# A nanobody against a DUF3168 domain-containing protein from Shouchella

The starting design is a nanobody that sets all three CDR loops against a largely helical patch of its target, a DUF3168 domain-containing protein from Shouchella. Structures and binding effects alike are computed rather than measured, and may be mistaken.

Target sequence: MEHIDIINAIIKLIYKRTGLFVVPSGTVGDKPDYPYVSYTITSPYLAVHRGVEHEGMFSEQWECVVSLLFHVKNDALEAMGLSKAIAQYFKTQPAQQFLREHGIVWVSNDGFGNRDTFLTVSMERRHGFDVKLRTYETIQHTTASDFETIENIET

Starting nanobody: EVQLQASGGGLVQAGGSLRLSCAASGRTFRLFNDAWFRQAPGKEREFVTAILYGSGTTSYTDSVKGRFTISRDNAKNTVYLEMNSLKPEDTAVYYCATVFIGLSDDPSTPSEYQYWGQGTQVTVSS

The two are predicted to dock like this:
Amino acid sequence: MEHIDIINAIIKLIYKRTGLFVVPSGTVGDKPDYPYVSYTITSPYLAVHRGVEHEGMFSEQWECVVSLLFHVKNDALEAMGLSKAIAQYFKTQPAQQFLREHGIVWVSNDGFGNRDTFLTVSMERRHGFDVKLRTYETIQHTTASDFETIENIET
Amino acid sequence: EVQLQASGGGLVQAGGSLRLSCAASGRTFRLFNDAWFRQAPGKEREFVTAILYGSGTTSYTDSVKGRFTISRDNAKNTVYLEMNSLKPEDTAVYYCATVFIGLSDDPSTPSEYQYWGQGTQVTVSS
Repeated sequence: MEHIDIINAIIKLIYKRTGLFVVPSGTVGDKPDYPYVSYTITSPYLAVHRGVEHEGMFSEQWECVVSLLFHVKNDALEAMGLSKAIAQYFKTQPAQQFLREHGIVWVSNDGFGNRDTFLTVSMERRHGFDVKLRTYETIQHTTASDFETIENIET
Repeated sequence: EVQLQASGGGLVQAGGSLRLSCAASGRTFRLFNDAWFRQAPGKEREFVTAILYGSGTTSYTDSVKGRFTISRDNAKNTVYLEMNSLKPEDTAVYYCATVFIGLSDDPSTPSEYQYWGQGTQVTVSS
């Protein structure tokens, strides 16, 4: 599971329910129209356990934390309501089933709060939270079957 | 409490146009997905179109794509359905519906919607 796959799953989950565009945090110039969502990966790799070695494969569960920021024009209560609605949605069975189908387990939401800054344009209101997600990864060691597969595929 | 009032239906010749309106009251936030459904006599209620809370998504059932346009005026708290090139098959009672974004998973499923208008009759003659 690559980080881009995790981000794409979050994008699909939010867009399907709300029609909100999700962009990387710090996007300048060509931002979506309000309302929109931005993301930052604040903790890209948190090992849960040491992992397991079996038959030339290393397997582990790992977690990442994605900070989600909700950008709304003029209405602080709308920004808060939007952030709360999406945070609650991650906790629901349909959202968790969608994530599991993509190899992702929802762990927790944290850091819920106002994210306004005095440097923001006067019409923008911001609210957000951090979502912790867990995935499973298997890394295969080089084996004789890998060399045979490569030779069979090449011409 | 959210209340929806649908209007703008009527009798029109095939190839004609109508504009339906759905005025909402009792909504204090713009955190809703809105949709139009229709029901012909003896048939189940079917999805026509939806407009999601975010600015990037509208969806249409195939039979109306290119002919119908959903829009929303947030200042008037009203959803519109512009219907062009009307066909006799479009004859139905048209219902508007709305749901809080935290509760909807599939905009085309009637059971996902919390609040419904009374409906407005559209009749397209040949």

Numbering is sequential along each chain and follows no antibody scheme. CDR1 rests on target Leu77, Gly81 and Leu82. CDR2 runs along target Thr18 and Gly19, with its Tyr53 lying against target Leu20, Pro35, Glu78 and Leu82. CDR3 covers target Ala85 and holds target Arg17 through backbone hydrogen bonds and a salt bridge.

## CDR2 beside target Tyr15

Step 1 is G56N, at a binder glycine whose backbone hydrogen-bonds to target Tyr15 and Gly19. The change is predicted to be neutral, and the start remains the running best. The asparagine finds no lasting partner, which suggests that the glycine's bonds contribute little here.

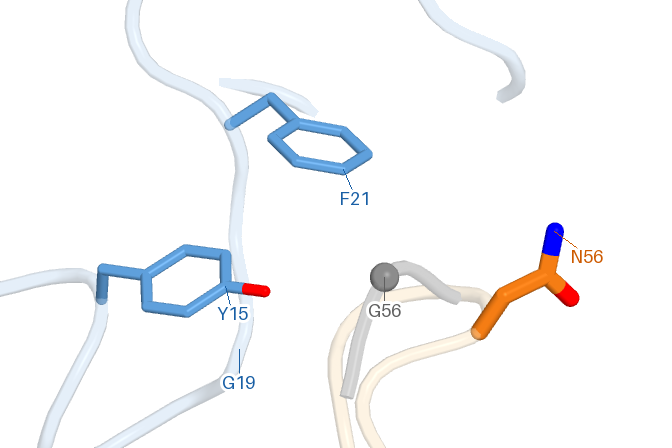
G56N beside target Tyr15, Gly19 and Phe21, with the old side chain gray, the new one orange and target residues blue. In every panel, a dashed line is a polar contact in that particular model; the text goes by what most predictions agree on, which may be fewer bonds.

## CDR3 and CDR1 along the helices

Step 2 tries F100Y+S104D. Binder Phe100 rests on target Ala85, and the backbone of binder Ser104 bonds to target Arg17. Predicted affinity falls sharply, and the pair is dropped. The variant cannot be placed reliably on the target, so there are no contacts to explain the loss.

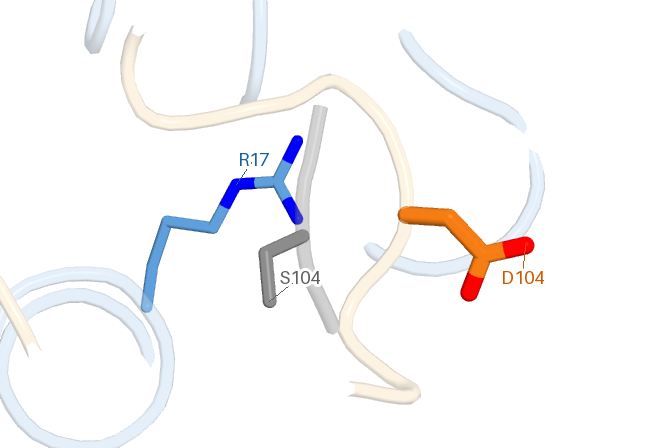
S104D with target Arg17.

Step 3, F29Y+I101P, replaces binder Phe29, which touches target Leu77, and binder Ile101, which lies against target Thr18 and Ala85. The pair is predicted to be tolerated, without gain, and is not kept. The nanobody sits differently, with its Tyr29 on target Asp30 and its Pro101 grazing target Ile11, so this says little about proline in the original arrangement.

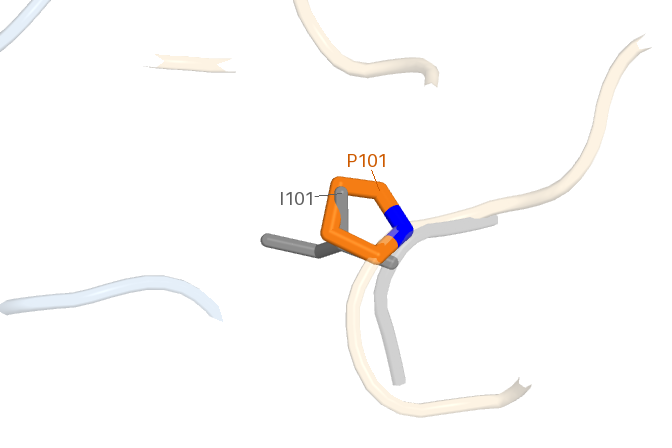
I101P, with the old binder laid onto the new pose and no target residue near enough to draw.

In step 4, F100L+S104G changes the phenylalanine on target Ala85 and the serine bonded to target Arg17. It is computed to be strongly unfavorable, and the start stands. No dependable pose emerges, and the two changes cannot be judged separately.

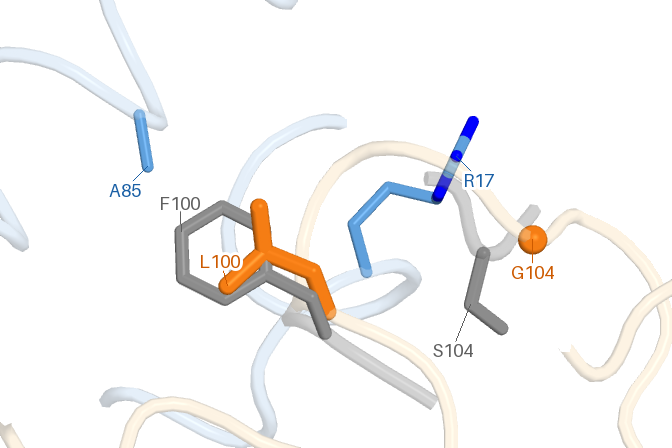
F100L+S104G with target Arg17 and Ala85.

Step 5 is F29N+F100Y, replacing the binder rings that meet target Leu77 and Ala85, respectively. Predicted affinity rises, making this the running best. Binder Tyr100 stays on target Ala85, binder Asn29 has no steady partner, and binder Thr57 lets go of target Tyr15. These contacts do not explain the gain. Tyrosine evidently can fit at position 100, however, which casts suspicion on S104D, or on its pairing with tyrosine, in step 2.

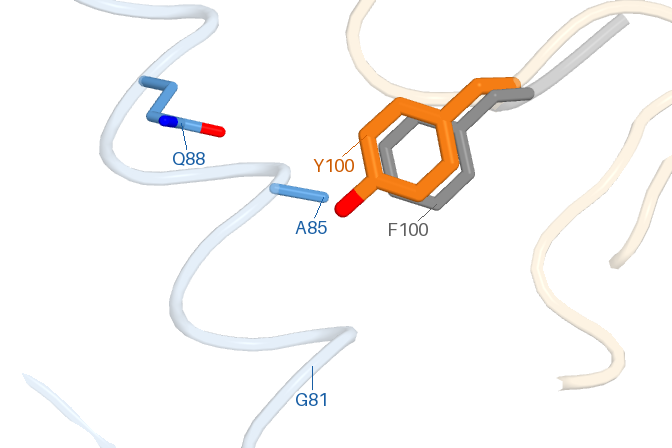
F100Y near target Gly81, Ala85 and Gln88.

## CDR2 and CDR3 on either side of target Arg17

Step 6 combines G56N+L103S. Binder Gly56 now has no stable contact, and binder Leu103 only brushes target Arg17. The combination is predicted to be deleterious and is set aside. The asparagine stays unengaged and the serine still brushes the arginine, leaving the cause unclear.

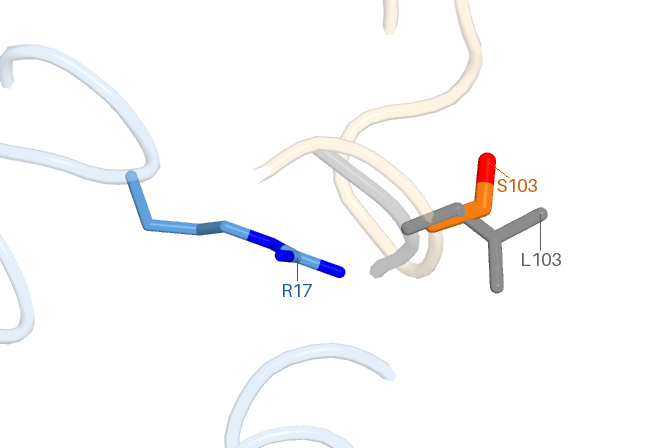
L103S beside target Arg17.

Step 7 brings T57R+S104G. Binder Thr57 lies on target Gly19 and bonds to its backbone, while the backbone of binder Ser104 bonds to target Arg17. The pair is predicted to be advantageous, and both changes are carried forward.

Binder Arg57 lies against target Tyr15 and Gly19 and bonds to the backbone of target Lys16. Binder Gly104 makes only glancing contact, but the backbones of binder Tyr100 and Leu103 now bond to target Arg17, and that tyrosine also bonds to target Gln88. The arginine's longer reach may help, as may a glycine that lets CDR3 resettle; neither is tested alone.

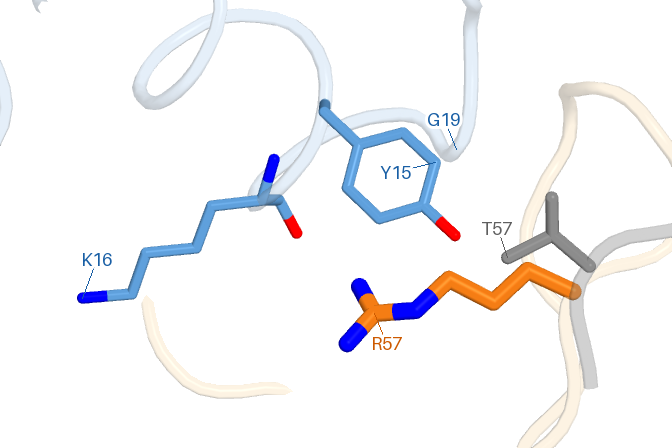
T57R with target Tyr15, Lys16 and Gly19.

Step 8, Y100L, replaces the binder tyrosine that covers target Ala85 and bonds to target Gln88 and Arg17. Predicted affinity falls, so tyrosine stays. Leucine keeps the backbone bond to the arginine but loses the other contacts, and bonds shift elsewhere in CDR3. The site probably prefers a flat ring over the small alanine, with a hydroxyl that can reach the glutamine. That would also fit the loss in step 4.

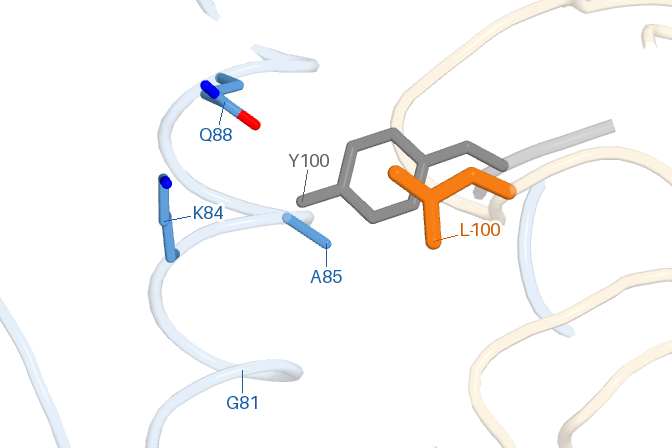
Y100L near target Gly81, Lys84, Ala85 and Gln88.

Step 9 applies G56N alone, at a binder glycine with no steady target contact. The change is computed to be favorable and joins the running best. Binder Asn56 bonds to the backbone of target Gly19 and leans on target Phe21, while binder Arg57 comes off that glycine. Since the same asparagine finds no partner in steps 1 and 6, its value seems to depend on its surroundings, perhaps on the neighboring arginine.

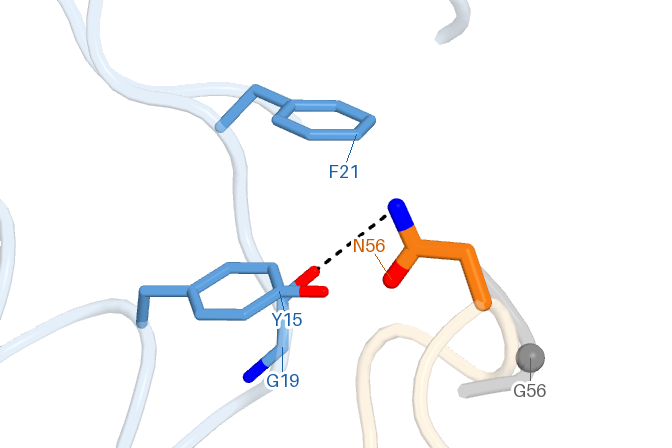
G56N with target Tyr15, Gly19 and Phe21.

Step 10 is L103S+T109D. Binder Leu103 bonds through its backbone to target Arg17, and binder Thr109 has no lasting contact. The pair is predicted to be severely damaging and is discarded. With no trustworthy pose, the reason is uncertain, though an added negative charge could disturb how CDR3 folds.

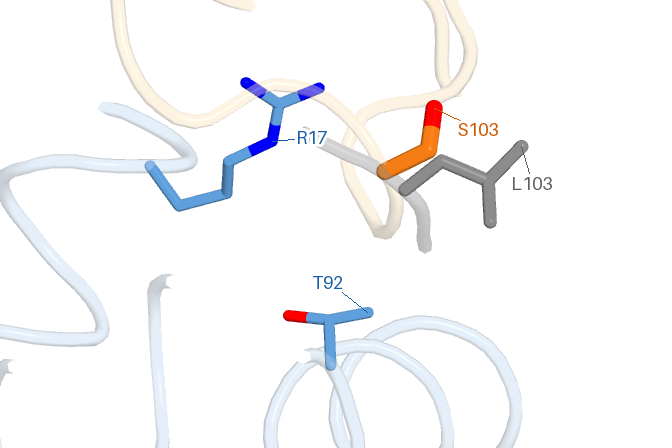
L103S near target Arg17 and Thr92, with the variant laid onto the earlier design's pose.

Step 11, N33T+N56L, exchanges two binder asparagines. Asn33 bonds to the backbone of target Arg17, and Asn56 bonds to that of target Gly19 while touching target Phe21. Predicted affinity falls steeply, and both asparagines are retained. No reliable placement is found. Leucine's side chain cannot hydrogen-bond and threonine's is shorter, so lost bonds to the target backbone are a plausible cause, at either position or both.

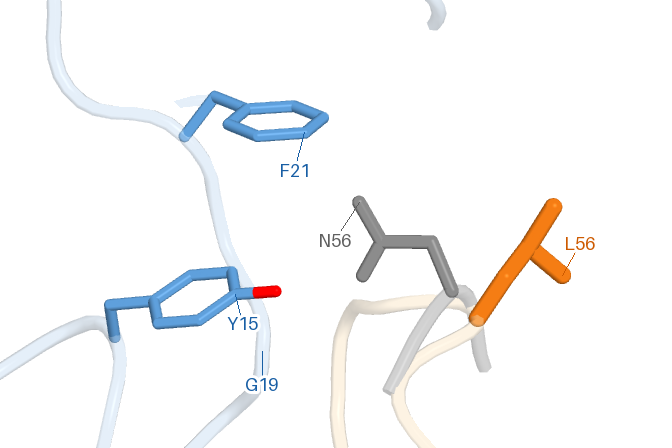
N56L near target Tyr15, Gly19 and Phe21, with the variant laid onto the earlier design's pose.

## CDR3 from target Arg17 to Pro94

Step 12 makes V99K, at a binder valine that only skims target Arg17. This is predicted to be strongly deleterious, and valine stays. The lysine finds no steady partner. CDR1 gains contact with target Glu78, but binder Tyr100 loses its bonds to target Arg17 and Gln88, and binder Asn56 its bond to target Gly19. The valine may support the loop's shape, and a positive charge probably sits poorly near the arginine.

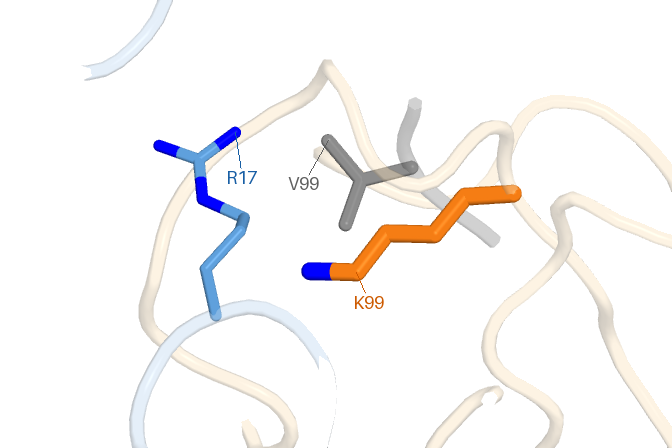
V99K beside target Arg17.

Step 13 tries G104N+D105Y. Binder Gly104 lightly touches target Arg17, Tyr89 and Pro94, while binder Asp105 rests on that proline and bonds through its backbone to the arginine. The pair is computed to be highly unfavorable and is not adopted. Binder Asn104 takes up a backbone bond to the arginine and binder Tyr105 stays on the proline, but binder Asn56 and Tyr100 lose the same bonds as in step 12. Added bulk or the missing negative charge may shift the loop.

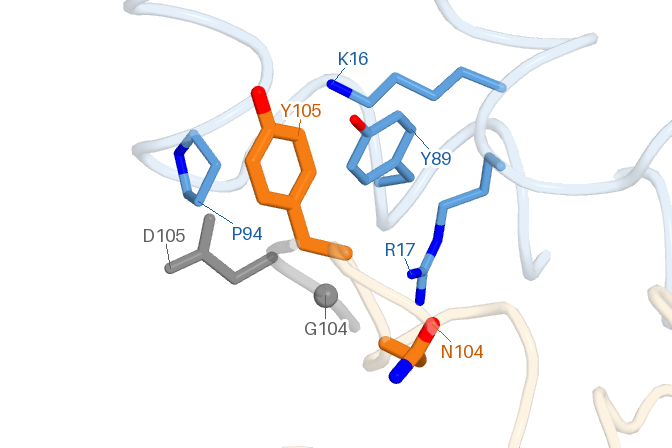
G104N+D105Y with target Lys16, Arg17, Tyr89 and Pro94.

Step 14 pairs L103S+Y113I. The backbone of binder Leu103 bonds to target Arg17, and binder Tyr113 has no stable target contact. The pair is predicted to be beneficial and becomes the running best. Binder Ser103 merely grazes target Arg17 and Thr92, and binder Ile113 remains unengaged. Binder Asn56 loses its bond to target Gly19, and binder Asp105 leaves target Pro94.

The contacts do not account for the gain. Because L103S also appears in two losing pairs, serine cannot be called generally helpful here; an effect of Y113I on the loop's shape is possible but untested.

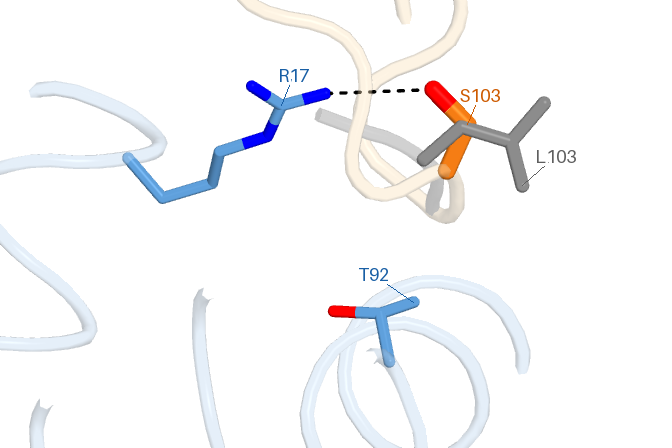
L103S with target Arg17 and Thr92.

## The contacts at target Thr18 and Ala85

Step 15 is G54K+Y100H. Binder Gly54 bonds backbone to backbone with target Thr18, and binder Tyr100 engages target Arg17, Ala85 and Gln88. Predicted affinity falls a long way, and neither change is kept. The nanobody adopts another pose, with its Lys54 just reaching target Thr27 and its His100 on target Phe21. Lysine may crowd the close backbone approach, or histidine may be too short to stand in for tyrosine.

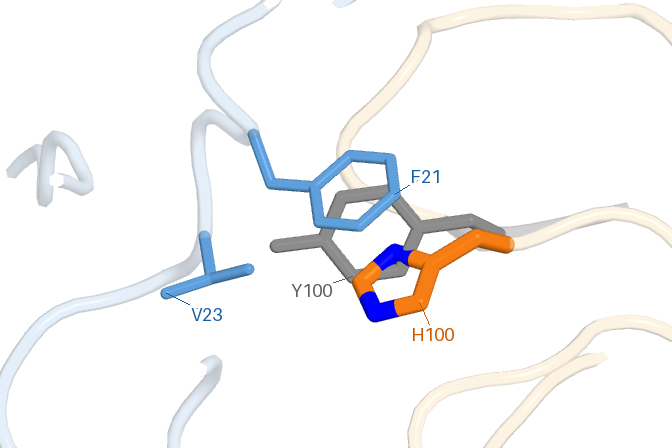
Y100H near target Phe21 and Val23, with the old binder laid onto the new pose.

## The whole interface

The overall best is the design from step 14, carrying F29N+G56N+T57R+F100Y+L103S+S104G+Y113I. It is computed to be far more favorable than the start, and its interface is modelled with confidence.

Final nanobody: EVQLQASGGGLVQAGGSLRLSCAASGRTNRLFNDAWFRQAPGKEREFVTAILYGSNRTSYTDSVKGRFTISRDNAKNTVYLEMNSLKPEDTAVYYCATVYIGSGDDPSTPSEIQYWGQGTQVTVSS

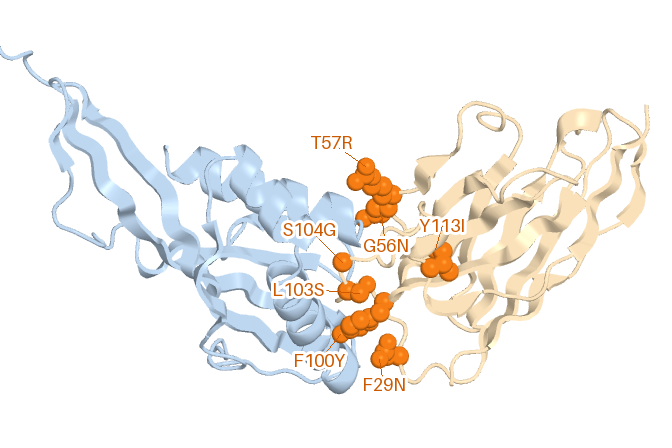
The final complex, with the target pale blue, the binder pale orange and side chains that differ from the start as orange spheres.

The predictions favor a binder that surrounds target Arg17 with backbone hydrogen bonds, here from binder Tyr100, Ile101 and Asp105. At binder position 100 they favor tyrosine over leucine, its ring joining binder Ile101 over target Ala85 and its hydroxyl suited to target Gln88. In CDR2 they favor a long Arg57 against target Tyr15 and Lys16 and, in that setting, Asn56 beside target Phe21.

Binder Leu31, Leu52 and Tyr53 supply nonpolar contact, and binder Arg30 forms a salt bridge with target Glu78, though none of these is varied. On the evidence of paired changes only, the predictions also favor keeping the binder's hydrogen-bonding Asn33, small Gly54 and Gly104, and acidic Asp105. They disfavor lysine at binder position 99 and, less certainly, added bulk at positions 104 and 105, all close to target Arg17.